# Nanobody edits against a dephospho-CoA kinase

The target is dephospho-CoA kinase from the TACK group, possibly a single domain of it: MYENIVRYRYVALLGLPGSGKDVAADIISKELGFCQIRMSEVLSSYLSELGVVPTRESLREHGIRLRKEKGPQIIADLTYQRIIKEKAPGFVINGIRNIEEVDFFREKFGDDFISIAIYSPRKLRYLRLVQRNRSGFDRKDYRSFLRDDRVEVELFGLGNAIALADELIVNDGSIEDLKKSLLRILLI

The starting nanobody, numbered sequentially rather than by an antibody scheme: EVQLQESGGGLVQAGGSLRLSCAASGSISRGSLMGWYRQAPGKQREVVAVISYAGNGRYVDSVKGRFTISRDNAKNTVYLQMNSLKPEDTAVYYCNVILRRTNRILEWGKGTLVTVSS

Backbone model:
Amino acid sequence: MYENIVRYRYVALLGLPGSGKDVAADIISKELGFCQIRMSEVLSSYLSELGVVPTRESLREHGIRLRKEKGPQIIADLTYQRIIKEKAPGFVINGIRNIEEVDFFREKFGDDFISIAIYSPRKLRYLRLVQRNRSGFDRKDYRSFLRDDRVEVELFGLGNAIALADELIVNDGSIEDLKKSLLRILLI
Amino acid sequence: EVQLQESGGGLVQAGGSLRLSCAASGSISRGSLMGWYRQAPGKQREVVAVISYAGNGRYVDSVKGRFTISRDNAKNTVYLQMNSLKPEDTAVYYCNVILRRTNRILEWGKGTLVTVSS
Repeated sequence: MYENIVRYRYVALLGLPGSGKDVAADIISKELGFCQIRMSEVLSSYLSELGVVPTRESLREHGIRLRKEKGPQIIADLTYQRIIKEKAPGFVINGIRNIEEVDFFREKFGDDFISIAIYSPRKLRYLRLVQRNRSGFDRKDYRSFLRDDRVEVELFGLGNAIALADELIVNDGSIEDLKKSLLRILLI
Repeated sequence: EVQLQESGGGLVQAGGSLRLSCAASGSISRGSLMGWYRQAPGKQREVVAVISYAGNGRYVDSVKGRFTISRDNAKNTVYLQMNSLKPEDTAVYYCNVILRRTNRILEWGKGTLVTVSS
């Protein structure tokens, strides 16, 4: 009913697999007209310009290697360079892996930047991931999920980024609940 | 701790211009936004524009291109330049300070009336 104003033009989304952060990014893009930037796509484009055509799995290994060689914020820097060339009312940045990348964006965008962690209970995340693998039969057991989930936090430092986020949304309800939570944070 | 005083309201013909000022007495943190809200008769108070300490202004769609928010940090003052005024812009205009991190309004001004005649 009332008109609104965005509080931030640069939004970083953080979350573990199955948290709903990709749905959150789509909501922000649709509702606010924000451009979604996926850091994995930025990396893929960068490698393609160098003549490298990685598989989806090897892209992760390239990202790890590049961060080791050039610093943990290197892909965030590439992402920044793409952002400053784009025209949009704002940006939602998805695929952040560590706190150093969040810190990089906060330095570049200042008070116009916010990080939002999208949290869902582990059991719910598991059920969502099982549902997504609907190729007839998928029996990823819960113990394997728990192990992979722990590796994601411990190996990549995503846990630190989530813990230090500016805001937290618990995503255990409907898409409409998630939308309301996002808009409450992002609008005046 | 912070007091806000608006000025510059008045009666103006449609198509005309007014410049509102809001002087703050006291310290305003750099992490705060300053804003202009308005309340038309029978309506709820609504945001019009906000500005960061760095001077980045943002507007609701109905005033984009017509209104400009600005600030002078040395004078602790925020301004709203209102051009191409319409009768639907008639309202009491309030200045405020918003904690950006929590979206909490720390203080309101007393308000200044803007009346736009057709």

All structures and outcomes here are computed predictions, not measurements, and real binding may differ.

## CDR2 and CDR3 around the target's Arg7 and Asp112

Trial 1: What happens when the binder takes p.Arg58Glu and p.Arg100Tyr together? Both arginines form salt bridges with target Asp112 and hydrogen-bond to the target's Arg7 backbone. Arg58, in CDR2, also rests against target Ile5 and Arg9; Arg100, in CDR3, against target Tyr8 and Asp111.

Result: The pair is expected to hurt relative to the incumbent, the best design so far. No reliable binding arrangement emerges. Glutamate may repel Asp112 and tyrosine may fit poorly, but their effects cannot be separated.

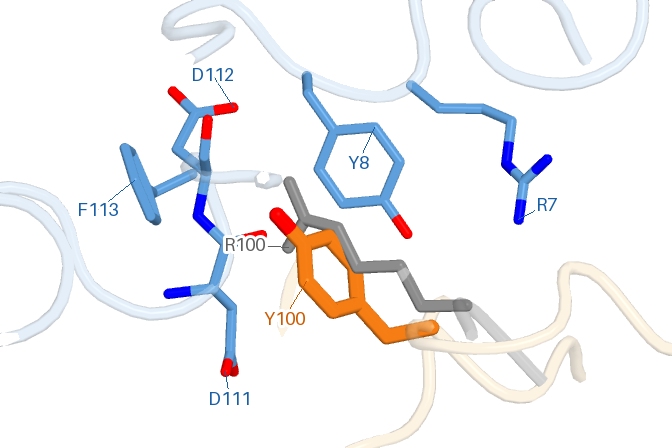
p.Arg100Tyr laid onto the earlier pose, with the old side chain gray, the new one orange, and target Arg7, Tyr8, Asp111 and Asp112 blue. The close-ups each come from a single predicted structure, whose polar contacts are dashed; the description keeps to bonds found in a majority of the models.

Trial 2: How does p.Gly57Asn with p.Arg100Lys fare? Gly57, in CDR2, only grazes target Arg9. Arg100 hydrogen-bonds to the target backbone at Arg7, Tyr8 and Asp111.

Result: These edits are expected to hurt, and the binder cannot be placed with confidence. Lysine keeps the charge but may not reproduce arginine's hydrogen bonds; alternatively, the loop may need glycine's flexibility.

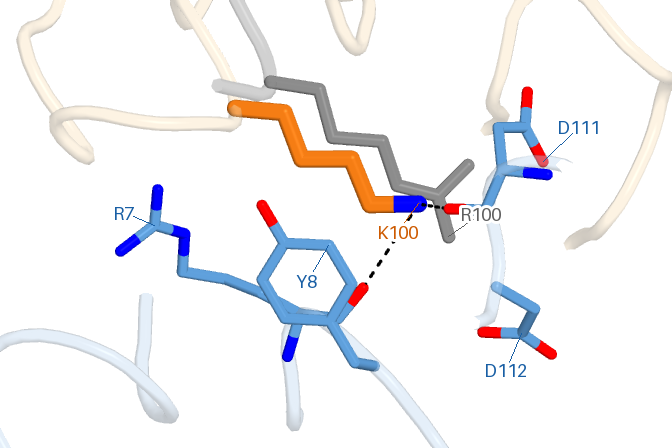
p.Arg100Lys beside target Arg7, Tyr8, Asp111 and Asp112.

Trial 3: What does p.Arg101Ser do? This CDR3 arginine has only faint contact with target Arg7, Tyr8 and Glu167.

Result: Little change is expected, so the incumbent stays. Serine still brushes Arg7 and Glu167. Binder Ser52, Ala54 and Asn56 gain hydrogen bonds to target Asp111, while contacts with target Tyr2 and Arg58's bond to the Arg7 backbone disappear. Gains and losses may cancel.

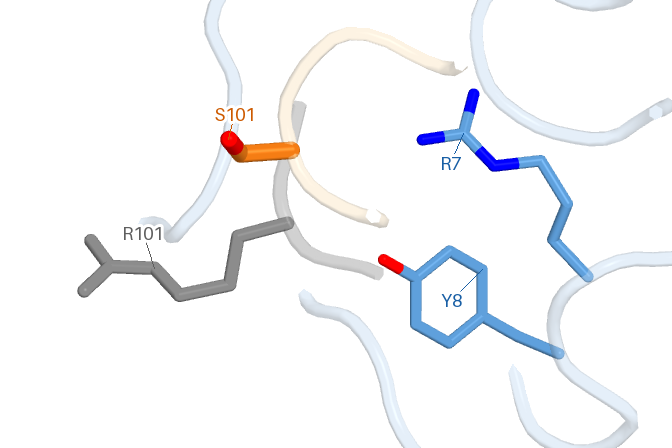
p.Arg101Ser near target Arg7 and Tyr8.

Trial 4: What comes of a larger ring, p.Tyr59Trp? Tyr59, in CDR2, just brushes target Ile5.

Result: The edit is expected to be neutral and is not kept. Tryptophan makes equally faint contact, so its extra surface probably goes unused. Among small shifts elsewhere, binder Arg58 moves its hydrogen bond from the target's Arg7 backbone to that of Val6.

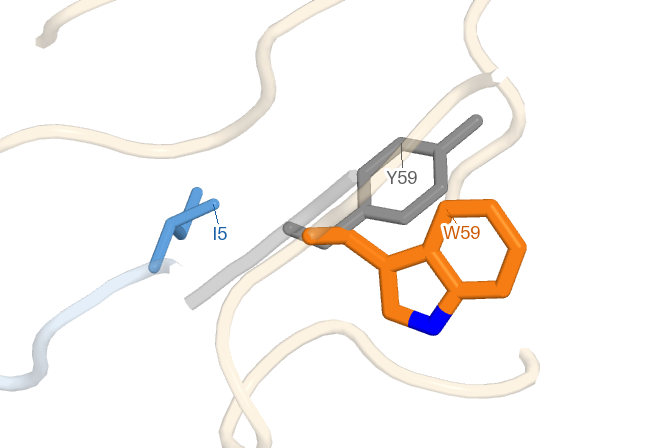
p.Tyr59Trp near target Ile5.

Trial 5: What if p.Arg58Leu and p.Arg100Met put hydrophobic side chains at these positions? Each arginine bonds to target backbone and pairs with target Asp112.

Result: The combination is expected to hurt, leaving no dependable pose. Neither new side chain can donate a hydrogen bond, which plausibly leaves polar target groups without partners, though neither edit can be singled out.

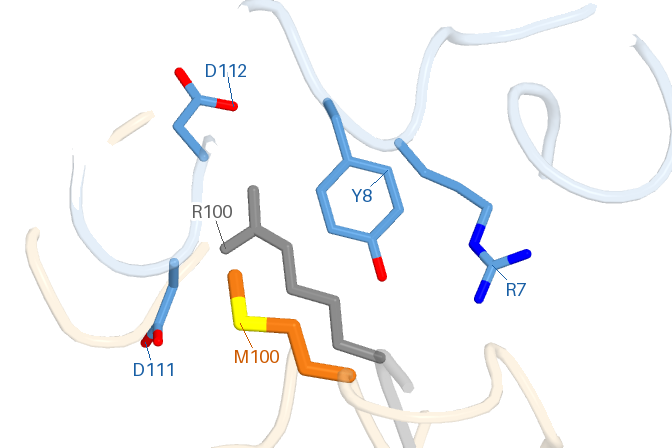
p.Arg100Met laid onto the earlier pose, beside target Arg7, Tyr8, Asp111 and Asp112.

Trial 6: What is the effect of p.Arg100Gln alone? Arg100 lies against target Tyr8 and Asp111, bonds to the backbone there and at Arg7, and forms a salt bridge with Asp112.

Result: Glutamine is expected to help, and this design becomes the incumbent. The salt bridge goes, but Gln100 still bonds to the Arg7 and Asp111 backbones and leans on Tyr8. A neutral amide may suit a spot so close to the target's positive Arg7. Binder Ser52, Ala54 and Asn56 gain bonds to Asp111 as contacts with target Tyr2 fade, although that shift brought no benefit in trial 3.

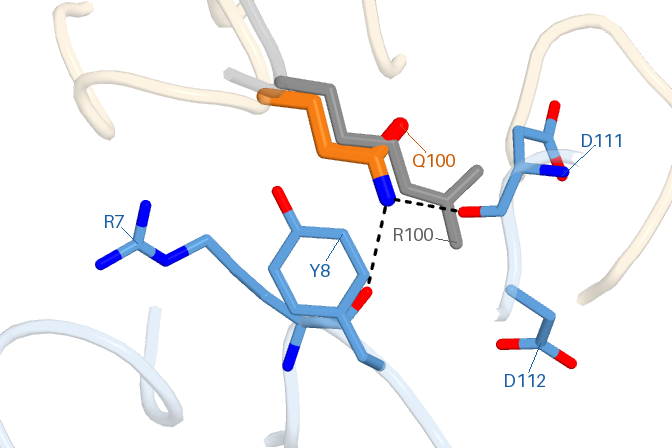
p.Arg100Gln beside target Arg7, Tyr8, Asp111 and Asp112.

## CDR2 along the target's Ile5 to Arg9, and the CDR3 edge

Trial 7: Does p.Arg58Asn change the picture? In the incumbent, Arg58 lies along target Ile5 and Val6, bonds to the Arg7 backbone and pairs with Asp112, despite the like charge of nearby target Arg9.

Result: This edit is expected to hurt. Asparagine only skims Ile5, Val6 and Arg9. Binder Asn56 picks up target Arg9, but the CDR2 hydrogen bonds to Asp111 are lost. Asparagine probably lacks the reach and charge to span this surface.

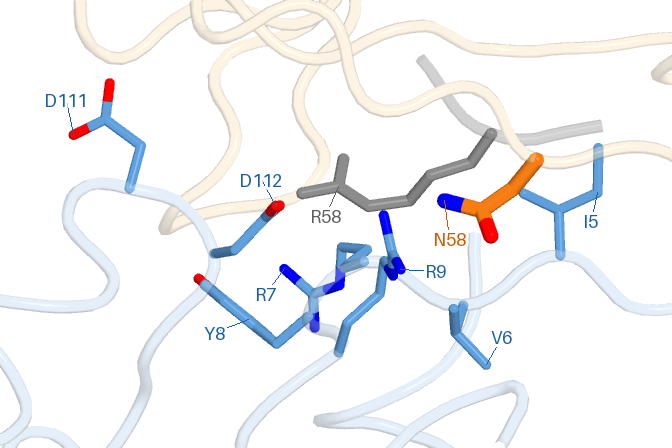
p.Arg58Asn with target Ile5 through Arg9, Asp111 and Asp112.

Trial 8: What follows from removing hydroxyls with p.Tyr53Phe and p.Tyr59Phe? These CDR2 tyrosines lightly touch target Asp111 and Ile5, respectively.

Result: No real difference is expected, and the incumbent stands. The phenylalanines keep the same marginal contacts, suggesting that the hydroxyls contribute little.

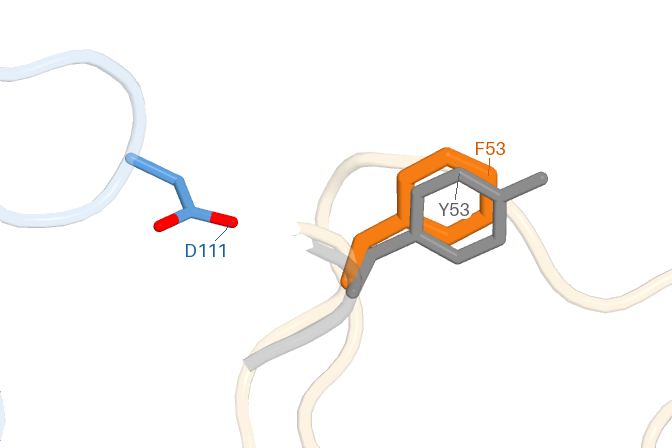
p.Tyr53Phe near target Asp111.

Trial 9: How does the interface respond to p.Arg58Thr? Arg58 links the target's Ile5 to Arg7 stretch with Asp112.

Result: Threonine is expected to hurt badly, and no trustworthy complex is predicted. A short, branched, neutral side chain presumably cannot reach both parts of the target.

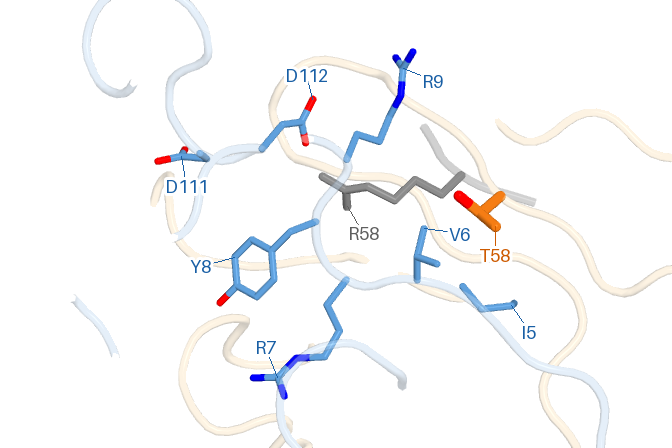
p.Arg58Thr with target Ile5 through Arg9, Asp111 and Asp112.

Trial 10: What about p.Arg101His? Arg101 now bonds through its backbone to target Arg7 and forms a salt bridge with target Asp166, while sitting near the positive target Arg106.

Result: The swap is expected to make little difference and is not carried forward. Histidine retains only the backbone bond. Losing the attraction to Asp166 may be offset by relieving the repulsion from Arg106.

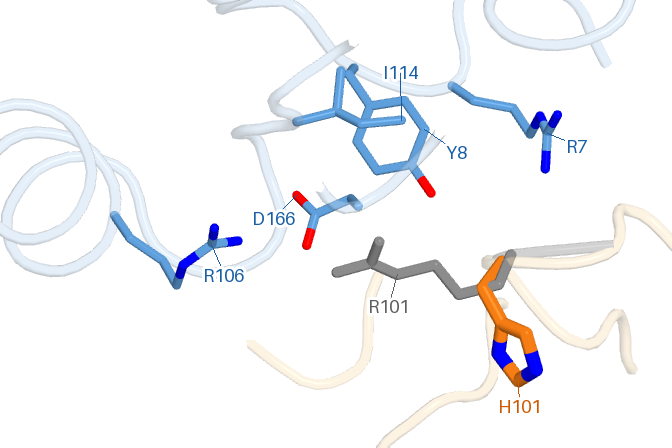
p.Arg101His with target Arg7, Tyr8, Arg106 and Asp166.

Trial 11: What happens with p.Asn56Arg and p.Arg58Tyr, which shift an arginine along CDR2? Asn56 hydrogen-bonds to target Asp111 and touches Asp112, the salt-bridge partner of Arg58.

Result: Together they are expected to hurt severely, with no credible placement of the binder. An arginine at 56 evidently does not make up for the one removed and may crowd target Arg9, but this trial cannot apportion the damage.

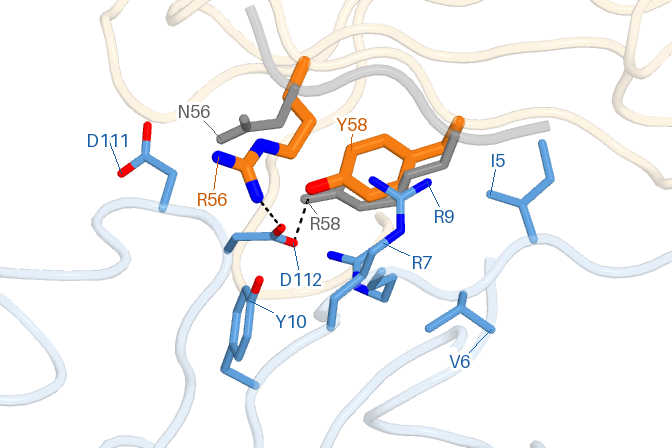
p.Asn56Arg and p.Arg58Tyr with target Ile5, Arg9, Asp111 and Asp112.

## CDR1 and the binder residues near target Ile5

Trial 12: What does p.Met34Val do? Met34, in CDR1, has no consistent contact with the target.

Result: The edit is expected to help and joins the incumbent. Valine makes no steady contact either, but binder Val50 now presses against target Ile5, and binder Arg58 against target Arg9. Any benefit is probably indirect, perhaps through the way this residue supports the binding loops.

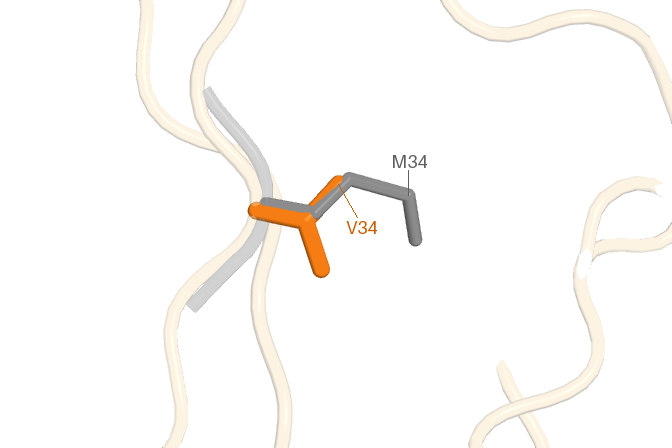
p.Met34Val, with no target residue close enough to be drawn.

Trial 13: How does p.Arg58Tyr fare by itself? In this incumbent's model, Arg58 rests on target Ile5, Val6 and Arg9, close to the latter's positive charge.

Result: Tyrosine is expected to hurt a great deal. Yet it covers the same residues and hydrogen-bonds to Asp112, and binder Asp61 no longer sits near the like-charged target Glu3. These contacts do not explain the drop, though losing a positive charge near Asp112 may contribute.

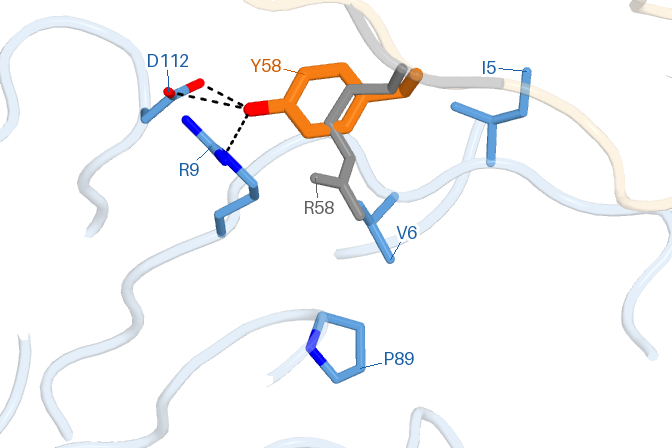
p.Arg58Tyr with target Ile5, Val6, Arg9 and Asp112.

Trial 14: What comes of combining p.Arg30Gln and p.Tyr59Arg? Arg30, in CDR1, grazes target Asp111, and Tyr59 grazes target Ile5.

Result: The pair is expected to help, so both edits are carried forward. Gln30 and Arg59 touch the target as lightly as their predecessors did. The contacts offer no explanation, and neither edit can be credited alone.

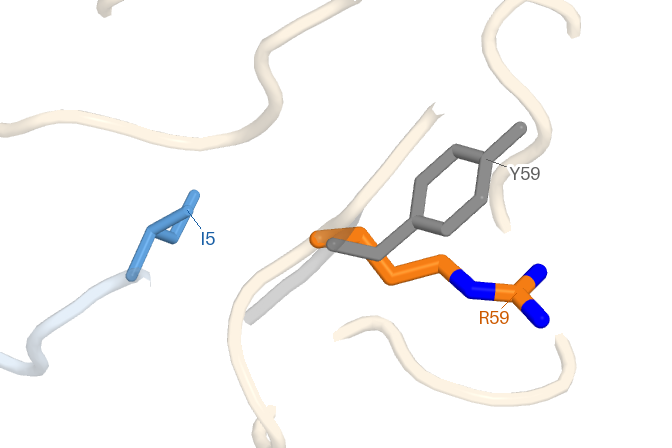
p.Tyr59Arg near target Ile5.

Trial 15: With an arginine now next door at 59, what does p.Arg58Thr do? Arg58 lies against target Ile5, Val6 and Arg9, bonds to the Val6 and Arg7 backbones, and pairs with Asp112.

Result: Again threonine is expected to hurt badly, and the prediction yields no convincing pose. Binder Arg59 apparently cannot stand in, suggesting that the charge must be precisely placed.

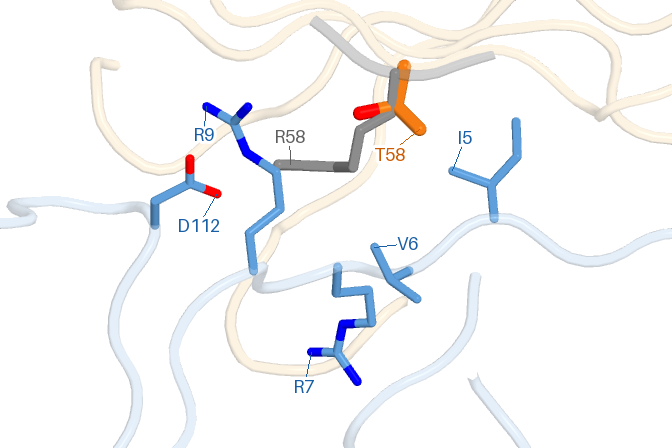
p.Arg58Thr with target Ile5, Val6, Arg7, Arg9 and Asp112.

## The loops facing the target's Asp111, Asp112 and Asp166

Trial 16: What is the effect of p.Ser52Thr with p.Asn56Ser? Both CDR2 residues hydrogen-bond to target Asp111, and Asn56 also touches Asp112.

Result: These edits are expected to help, giving a new incumbent. Thr52 keeps its bond and now nestles against Asp111, while Ser56 bonds to target Arg9 and Asp112. Binder Leu33 gains contact with target Arg7, although Arg58 gives up its Val6 packing and its bond to the Arg7 backbone. Small hydroxyl side chains seem to fit this charged patch well, but their separate contributions are unknown.

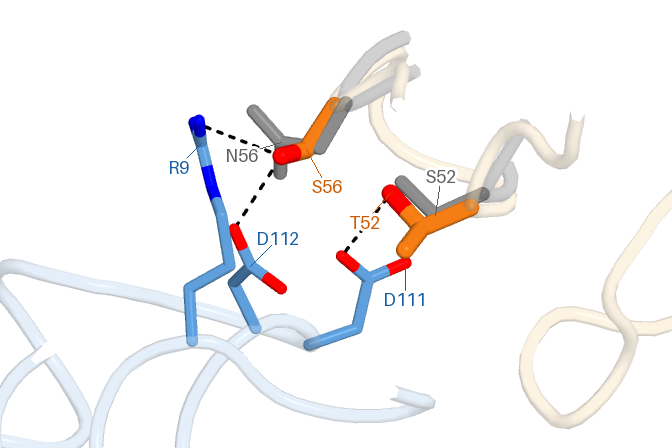
p.Ser52Thr and p.Asn56Ser with target Arg9, Asp111 and Asp112.

Trial 17: What happens when the hydroxyl sits on a ring, with p.Thr52Tyr? Thr52 lies against target Asp111 and hydrogen-bonds to it.

Result: This change is expected to hurt greatly, and the binder finds no well-supported position. Tyrosine is probably too bulky for a space that accepts serine or threonine, and its hydroxyl would overshoot Asp111.

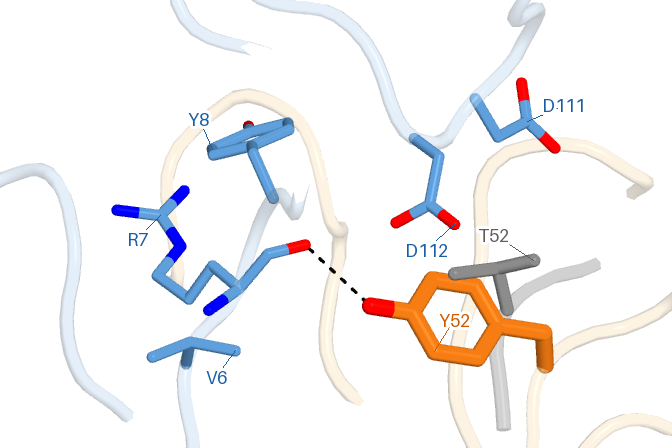
p.Thr52Tyr with target Val6, Arg7, Tyr8, Asp111 and Asp112.

Trial 18: How do p.Arg58Leu and p.Arg101Ser fare together? Arg58 contacts target Ile5 and Arg9, bonds to the Val6 backbone and pairs with Asp112. Arg101 bonds through its backbone to target Arg7 and touches Asp166.

Result: The combination is expected to hurt heavily, and the incumbent remains. The binder adopts a different pose, with Leu58 against target Leu183 and Leu187, and the Ser101 backbone bonded to target Arg9. Since p.Arg101Ser was neutral in an earlier design, losing Arg58 is the likelier cause, though this trial does not isolate it.

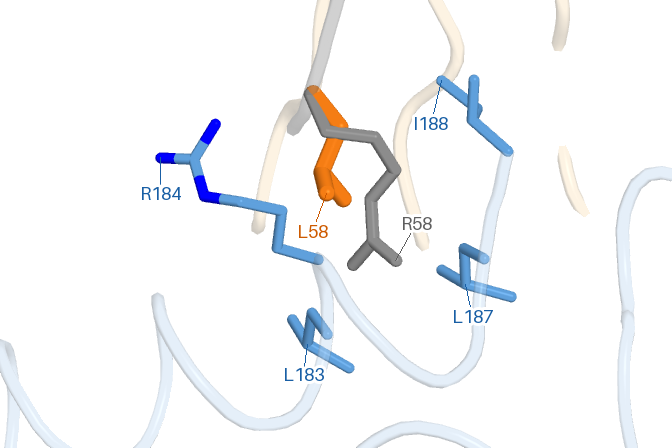
p.Arg58Leu with target Leu183, Arg184, Leu187 and Ile188, the old binder laid onto the new pose.

## The complex and what the target wants

The best design overall comes from trial 16 and carries p.Arg30Gln, p.Met34Val, p.Ser52Thr, p.Asn56Ser, p.Tyr59Arg and p.Arg100Gln. It is predicted to be far better than the start, with a confidently modelled interface.

Its sequence: EVQLQESGGGLVQAGGSLRLSCAASGSISQGSLVGWYRQAPGKQREVVAVITYAGSGRRVDSVKGRFTISRDNAKNTVYLQMNSLKPEDTAVYYCNVILQRTNRILEWGKGTLVTVSS

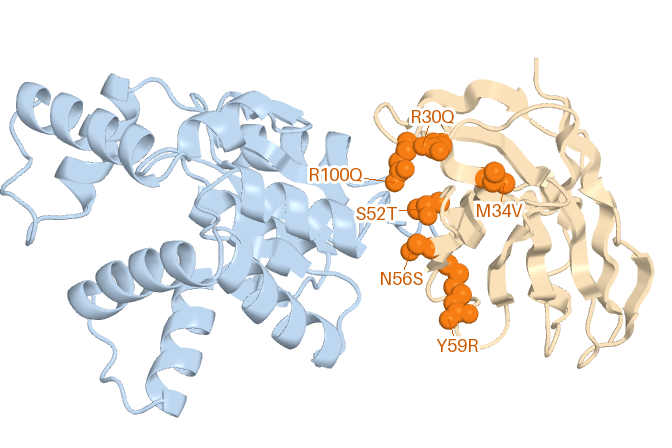
The whole final complex, with the target pale blue, the binder pale orange, and side chains that differ from the start as orange spheres.

The predictions favor a binder that spans the target's N-terminal loop, from Glu3 to Arg9, and the acidic pair Asp111 and Asp112. Binder position 58 wants arginine, long enough to lie along Ile5 and Arg9 while pairing with Asp112. Position 100 favors glutamine, which hydrogen-bonds to target backbone without adding charge. Small hydroxyl residues suit 52 and 56, tested together as threonine and serine.

In the model, binder Val47, Val50 and Val60 cover target Ile5, Ser62 bonds to target Glu3, and Leu33 and Asn103 flank target Arg7, though none was varied. Val34 and the Gln30 and Arg59 pair are favored despite little direct contact. Position 101 and the ring at 59 tolerate change.

The predictions argue against replacing Arg58, placing a bulky ring at 52, or making 58 and 100 hydrophobic together. They also caution against judging by contacts alone: Tyr58 keeps its packing and is still expected to hurt.